Scientist: A methionine on a target helix stands out at this site, with three binder side chains gathered around it. The target is a MarR family transcriptional regulator from Actinomycetota, and the design is a 69-residue helical minibinder.

The target sequence is MGFLLSQLGAANAKRFAEILAPVGLEPRQFAVLRHLAQAEGRSQQALADSLRIPPSRMVALIDELEERALVERRLNPDDRRARALFVTEAGREVLGRAMSLGMAHEGALCSVLRPGEREQLLDMLQRVAGSQGLQPGVHPELATGEPPPHP

The starting binder is SVKEKIKRLMELYEALQEYFEELIEKAKDPKEKEELEKKAGLTDFKINMRLEQLQQEDWRERRERRERQ

Predicted starting complex, target first:
């Protein structure tokens, strides 16, 4: 099983990057956009902590997204040490298209499964992931660009 | 239930995808087509964000039940 998980993880990461290319997003940019959209108004540090991305790398990712007008920083006059991050309307449009592409990919990936097996597989994967300390909706490889730690 | 909400939302999502796909295909004005594509993307965003929230809620509830046992 461990070898298959490694193969599937690598294949899925490569395929996901290919799927995102038409919307002009890299997987790390997608991960940041998606997480920010769930919790707008957070500081850059809070976002980095939630995604377990090193602060310097998060700065670069936010700068890239802001350069493309997908994210914006707003000053918080009550907390001059932190800026609040928001997804723009253009960011929501791009993210929505990216999420739909991801959903279509998952549907195709699971098309070999019988009815009900997709839900069972998801439940089993979630339990195993939880035992390893993985967070819901946070993918270490996609967020950091580093391969998962595995012998 | 959370699972029933997910199923209903998935049905709505599929119906809206077909609706926008048809409208975009029929649009002959490039500006109208672009506006329809933007609306489709924003609709996809709203629905997908809600689906992910429900899926995370379902996982959190399942994990909490296991920890109490």

Colleague: That is target M103, met by binder M10, Y13 and L51. All structures and binding effects here are computed, not measured.

Scientist: Binder L42, in the second helix, rests against target E89, R92 and E93. Does L42S improve binding?

Colleague: No, predicted binding is far worse, and the candidate has no reliable placement. Serine is probably too small and polar to cover the carbon stems of those charged side chains.

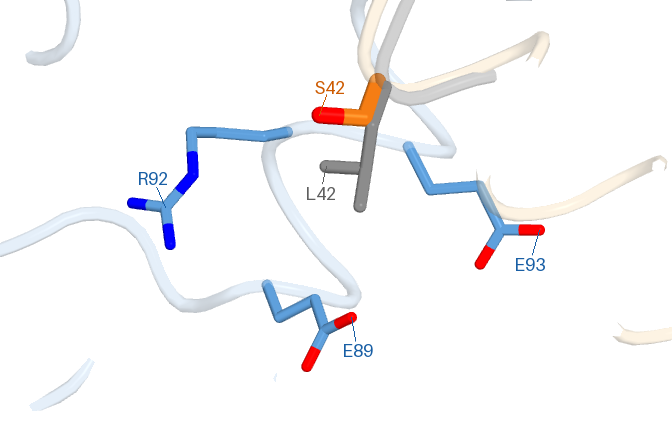
L42S is shown with target E89, R92 and E93, with the old side chain gray, the new one orange and target residues blue. Only one of the repeated predictions is pictured each time, with dashes for its possible hydrogen bonds; the description keeps to bonds found in a majority of the models.

Scientist: Binder Q56, farther along that helix, grazes target Q38. Is Q56L likely to gain or lose affinity?

Colleague: It is predicted to lose affinity, and its bound position is uncertain. So faint an original contact does little to explain the loss.

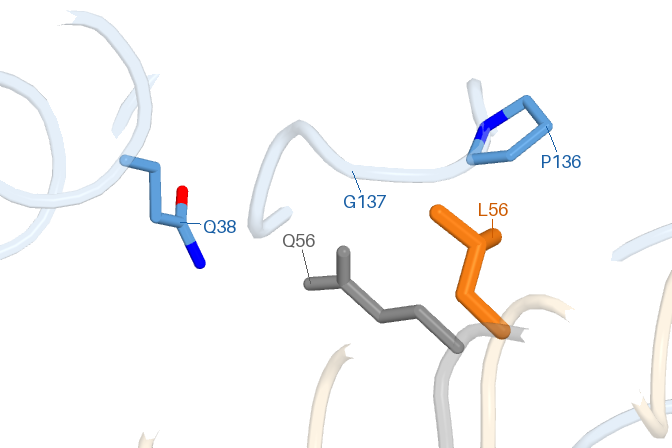
Q56L is shown with target Q38, P136 and G137.

Scientist: Binder L16, in the first helix, makes no lasting target contact. What does L16A do to affinity?

Colleague: It raises predicted affinity, and this candidate becomes the running best. Alanine makes no lasting contact either, while binder R66 now lies near the similarly charged target R127. Neither explains the gain, which may arise within the binder.

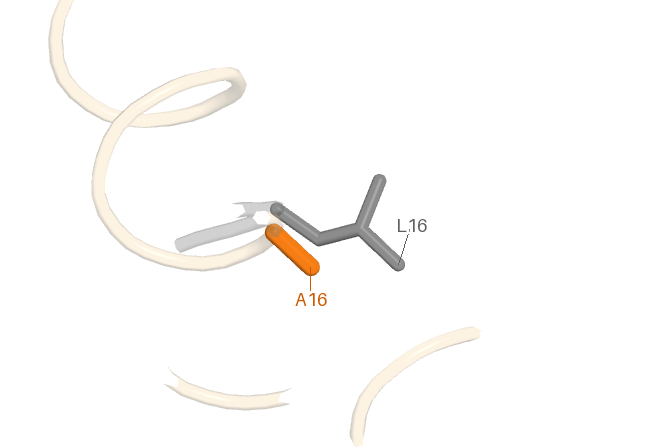
L16A is shown with no target residue close enough to draw.

Scientist: In the second helix, binder E52 forms a salt bridge with target R34 and touches M99, while binder R66 lies against target R127. Does E52R+R66M undermine the running best?

Colleague: Yes, it weakens modelled binding. R52 still touches target R34, and M66 meets target S131. Trading a salt bridge for two neighbouring positive charges is a plausible cause, though the substitutions' effects cannot be separated.

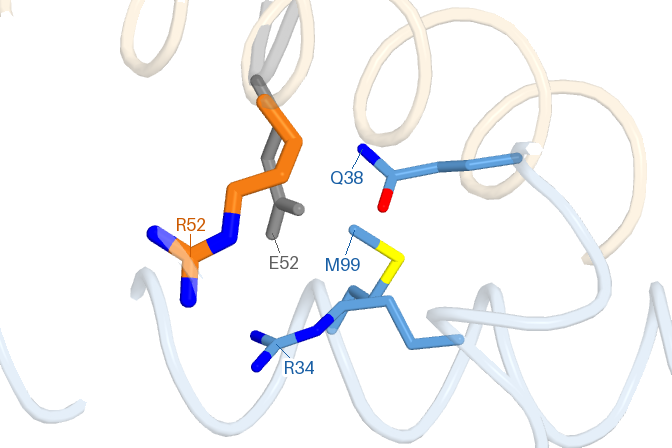
E52R is shown with target R34, Q38 and M99.

Scientist: Binder L42 covers target E89, R92 and E93, and binder M49, two turns along, meets target A37, Q38 and M99. Would L42F+M49N disrupt binding?

Colleague: Yes, severely in the prediction, with no dependable bound arrangement. Phenylalanine may crowd its patch, asparagine may give up methionine's nonpolar packing, or both.

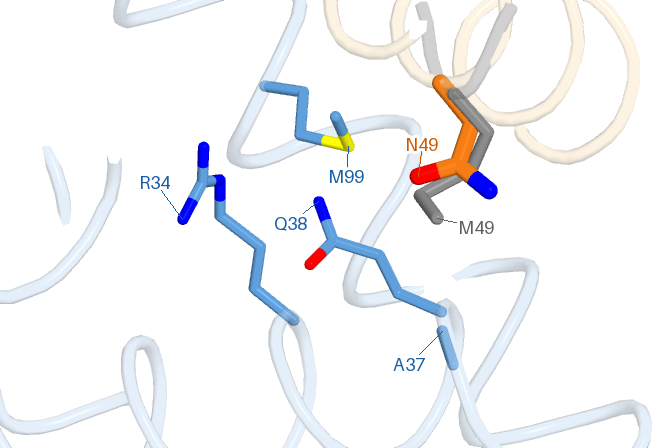
M49N, laid onto the earlier design's pose, is shown with target R34, A37, Q38 and M99.

Scientist: Binder Y13, in the first helix, hydrogen-bonds to target S100 and leans on M103. Which direction does binding move with Y13R?

Colleague: Sharply downward, as computed, and the binder cannot be placed with confidence. Arginine can donate hydrogen bonds, but its flexible, charged chain probably replaces the ring poorly beside methionine.

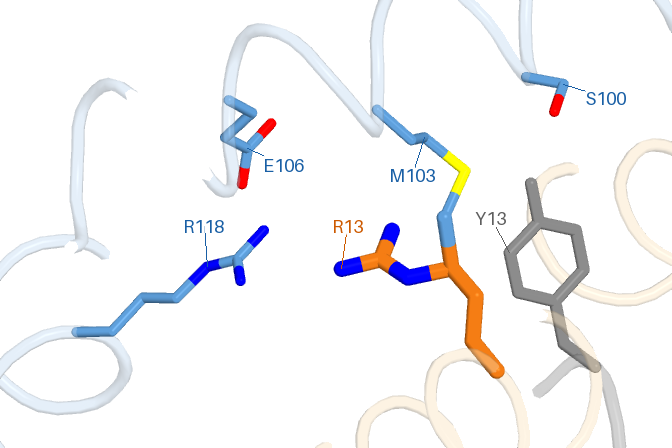
Y13R is shown with target S100, M103, E106 and R118.

Scientist: Binder L42 sits on target E89, R92 and E93, and binder Q56 now touches target P136. Does L42H+Q56F make it bind better?

Colleague: No, it is expected to bind far worse, and no trustworthy complex emerges. Histidine may match leucine's patch poorly, but both positions have suffered from other single substitutions, so either could contribute.

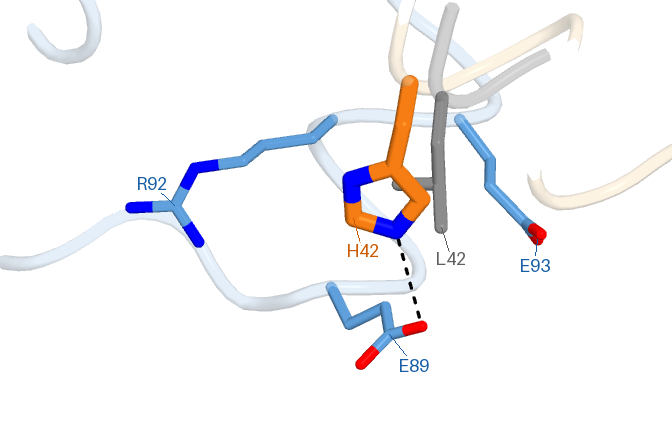
L42H is shown with target E89, R92 and E93.

Scientist: Binder K38, in the second helix, forms a salt bridge with target E89 and touches E93. Should K38D gain or lose affinity?

Colleague: A large loss is predicted, leaving the new contacts unclear. Aspartate puts a negative charge beside two glutamates, probably turning attraction into repulsion.

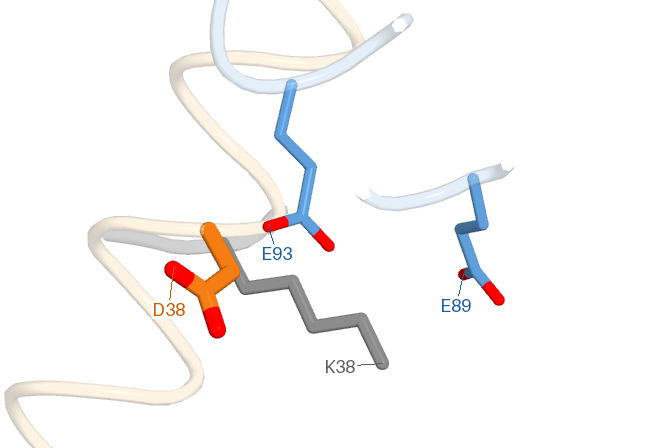
K38D, laid onto the earlier design's pose, is shown with target E89 and E93.

Scientist: Binder W59, late in the second helix, contacts target Q126, Q135 and P136. What does W59Y do to affinity?

Colleague: It raises computed affinity, so W59Y joins L16A in the running best. Tyrosine keeps steady contact only with Q126. A smaller, more polar ring may suit this spot, but the contacts alone don't account for the improvement.

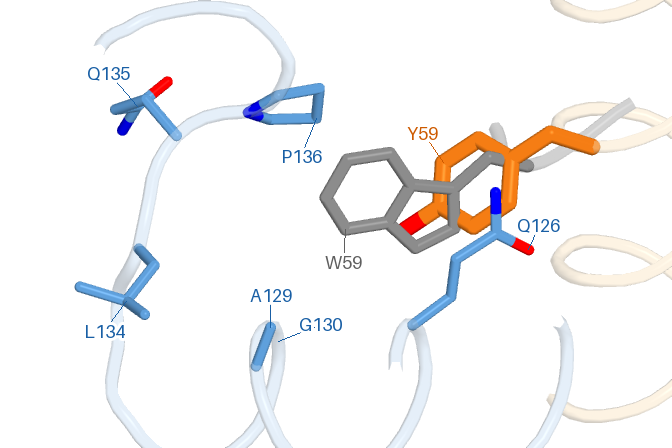
W59Y is shown with target Q126, A129, G130, L134, Q135 and P136.

Scientist: Binder M10, in the first helix, presses against target M103. Does M10L undermine what the running best does well?

Colleague: Yes, predicted binding weakens. Leucine has no persistent target contact. It is also hydrophobic, but its shorter, branched chain seems to lack the reach.

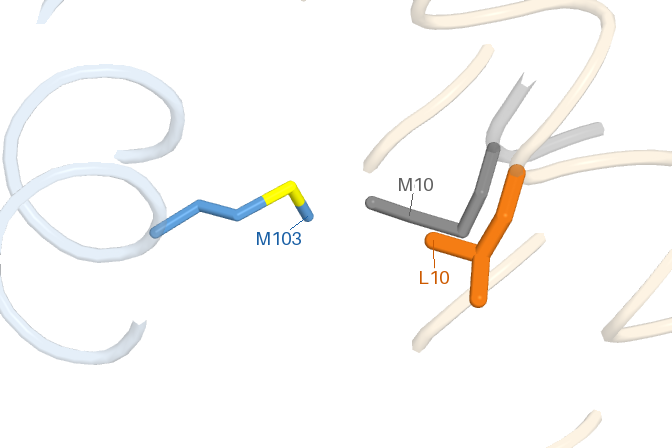
M10L is shown with target M103.

Scientist: Binder R62, near the end of the second helix, makes a salt bridge with target D123 and a hydrogen bond with Q126. Would R62K disrupt binding?

Colleague: No, modelled binding looks undisturbed. Lysine preserves both interactions, suggesting that either long, positive side chain serves. The running best keeps arginine.

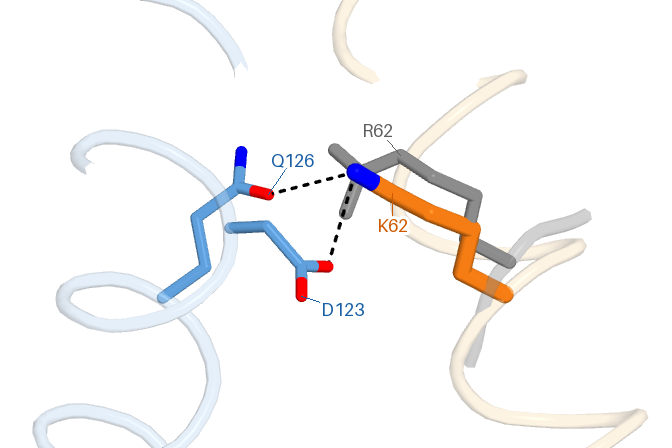
R62K is shown with target D123 and Q126.

Scientist: Binder E52 lies against target R34, pairs with its charge and hydrogen-bonds to target Q38. Which way does binding move with E52D?

Colleague: It stays about flat in the prediction, and E52 remains. Aspartate keeps only the salt bridge, so charge appears to matter more than length.

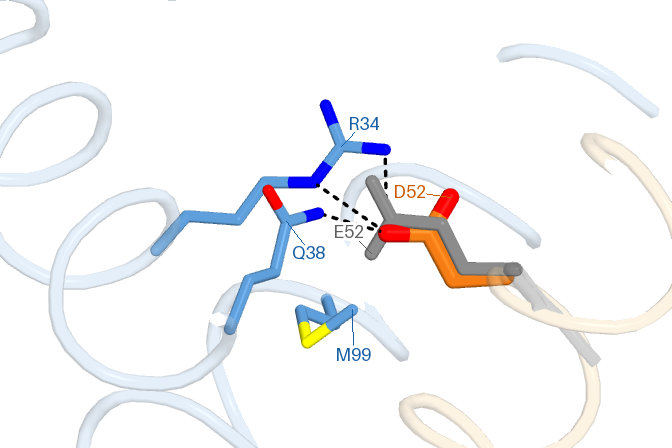
E52D is shown with target R34, Q38 and M99.

Scientist: Binder D44, midway along the second helix, touches target G96 and hydrogen-bonds to S100, while binder E52 engages target R34 and Q38. Does D44A+E52D improve binding?

Colleague: No, it is predicted to bind worse. A44 keeps G96 and D52 keeps its salt bridge, but the bonds to S100 and Q38 disappear. Binder N48 also loses its hydrogen bond to target S100, and binder M49 its contact with target M99. Since E52D alone changes little, D44A is the likelier cause, perhaps by loosening this central patch.

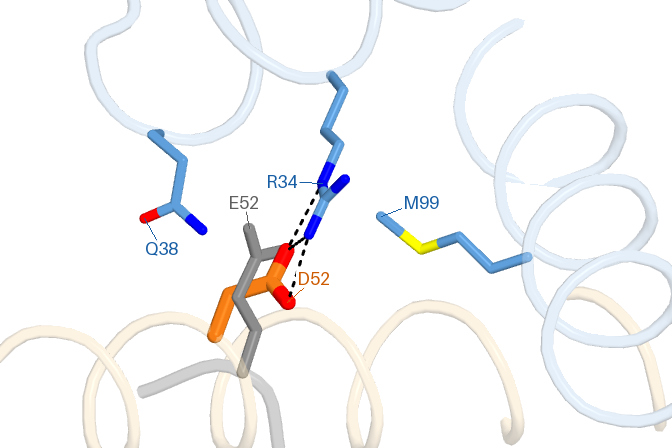
E52D is shown with target R34, Q38 and M99.

Scientist: Binder L42 spans target E89, R92 and E93. Binder R66 rests by target R127 and now forms a salt bridge with D123. Is L42V+R66V likely to gain or lose affinity?

Colleague: It is expected to lose affinity. V42 reaches only E93, and V66 holds no steady contact. Reduced packing, the missing salt bridge or both could be responsible.

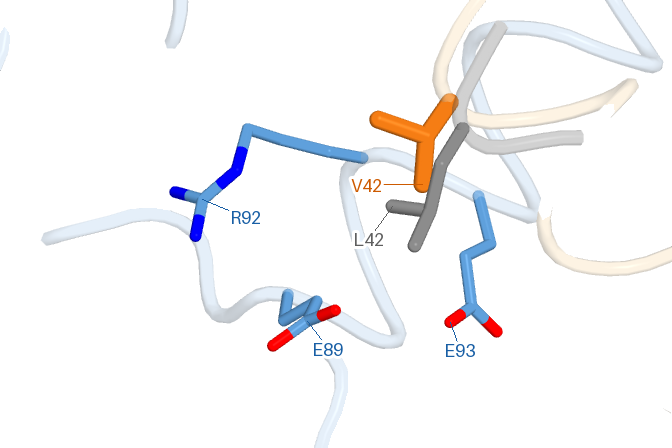
L42V is shown with target E89, R92 and E93.

Scientist: Binder G41, in the second helix, just brushes target R92, E93, G96 and R97. What does G41N do to affinity?

Colleague: It greatly reduces predicted affinity, with no convincing placement. The helices probably approach too closely here to admit asparagine.

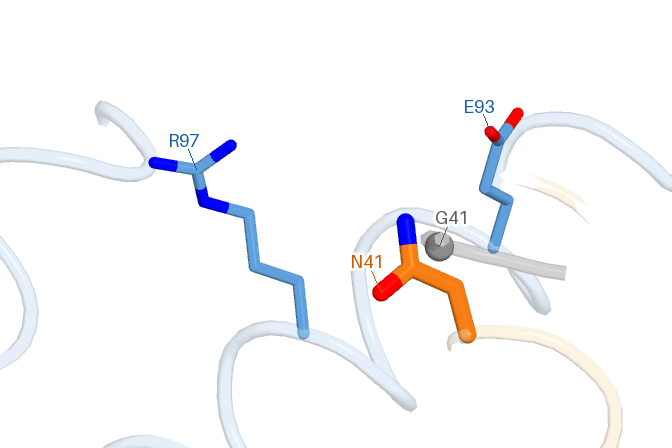
G41N is shown with target E93 and R97.

Scientist: In the same helix, binder E34 has no stable target contact, while binder N48 touches target M99 and hydrogen-bonds to S100. Does E34A+N48L undermine the running best?

Colleague: No, it builds on it, with better predicted binding, and both substitutions are kept. A34 makes no stable contact, while L48 nestles against target M99, S100 and M103. Leucine cannot make asparagine's hydrogen bond, and binder D44 loses its own to S100. Nonpolar packing between the methionines may outweigh those losses, but neither substitution is isolated.

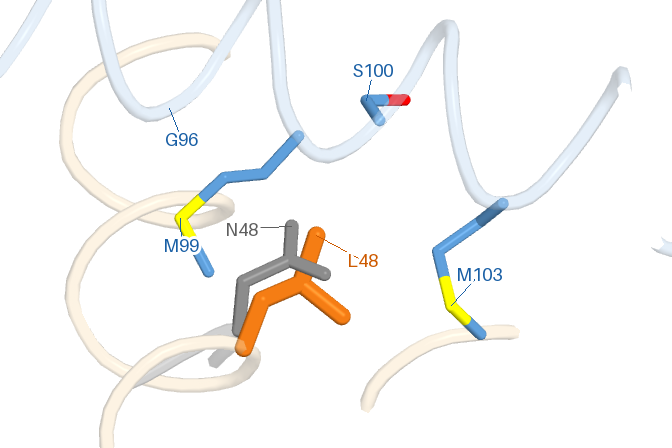
N48L is shown with target G96, M99, S100 and M103.

Scientist: In this running best, binder E52 still pairs with target R34 and hydrogen-bonds to Q38. Where does E52D move binding now?

Colleague: Essentially nowhere, as computed. Aspartate makes both interactions this time, again suggesting that either acid fits. E52 stays.

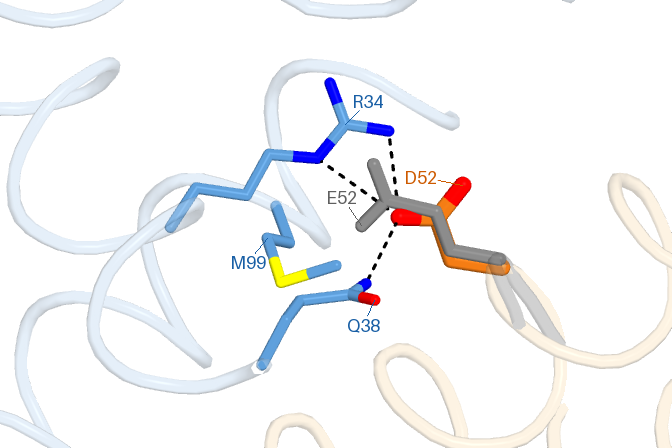
E52D is shown with target R34, Q38 and M99.

Scientist: Which design is best overall?

Colleague: The one carrying L16A+E34A+N48L+W59Y. It is predicted to bind far better than the start, with a confidently modelled interface.

Its sequence is SVKEKIKRLMELYEAAQEYFEELIEKAKDPKEKAELEKKAGLTDFKILMRLEQLQQEDYRERRERRERQ

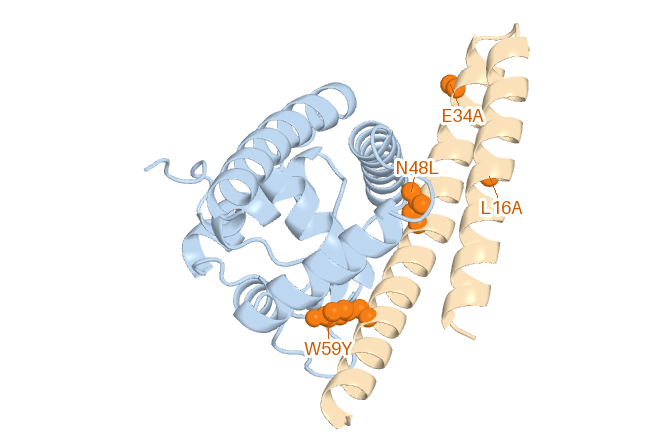
The whole final complex is shown with the target pale blue, the binder pale orange and side chains that differ from the start as orange spheres.

Scientist: So what does this target want from a binder?

Colleague: The predictions favor a nonpolar centre, with binder M10, L48 and M49 covering target M99 and M103, and binder Y13 and D44 meeting target S100. Binder F45 lies against target A37, R92 and L95, though no candidate varies it. Nearby, they favor glycine at binder position 41 and leucine at 42.

Around that centre, they favor complementary charges: lysine at binder position 38 for target E89, either acid at 52 for target R34, and arginine or lysine at 62 for target D123. Tyrosine is preferred to tryptophan at 59, and alanine to leucine at 16, for reasons the contacts leave open.

They argue against an acid at 38, added bulk at 41, serine at 42, arginine at 13 and leucine at 10 or 56. Paired substitutions also caution, less firmly, against a positive charge at 52, alanine at 44, asparagine at 49 and removing the arginine at 66.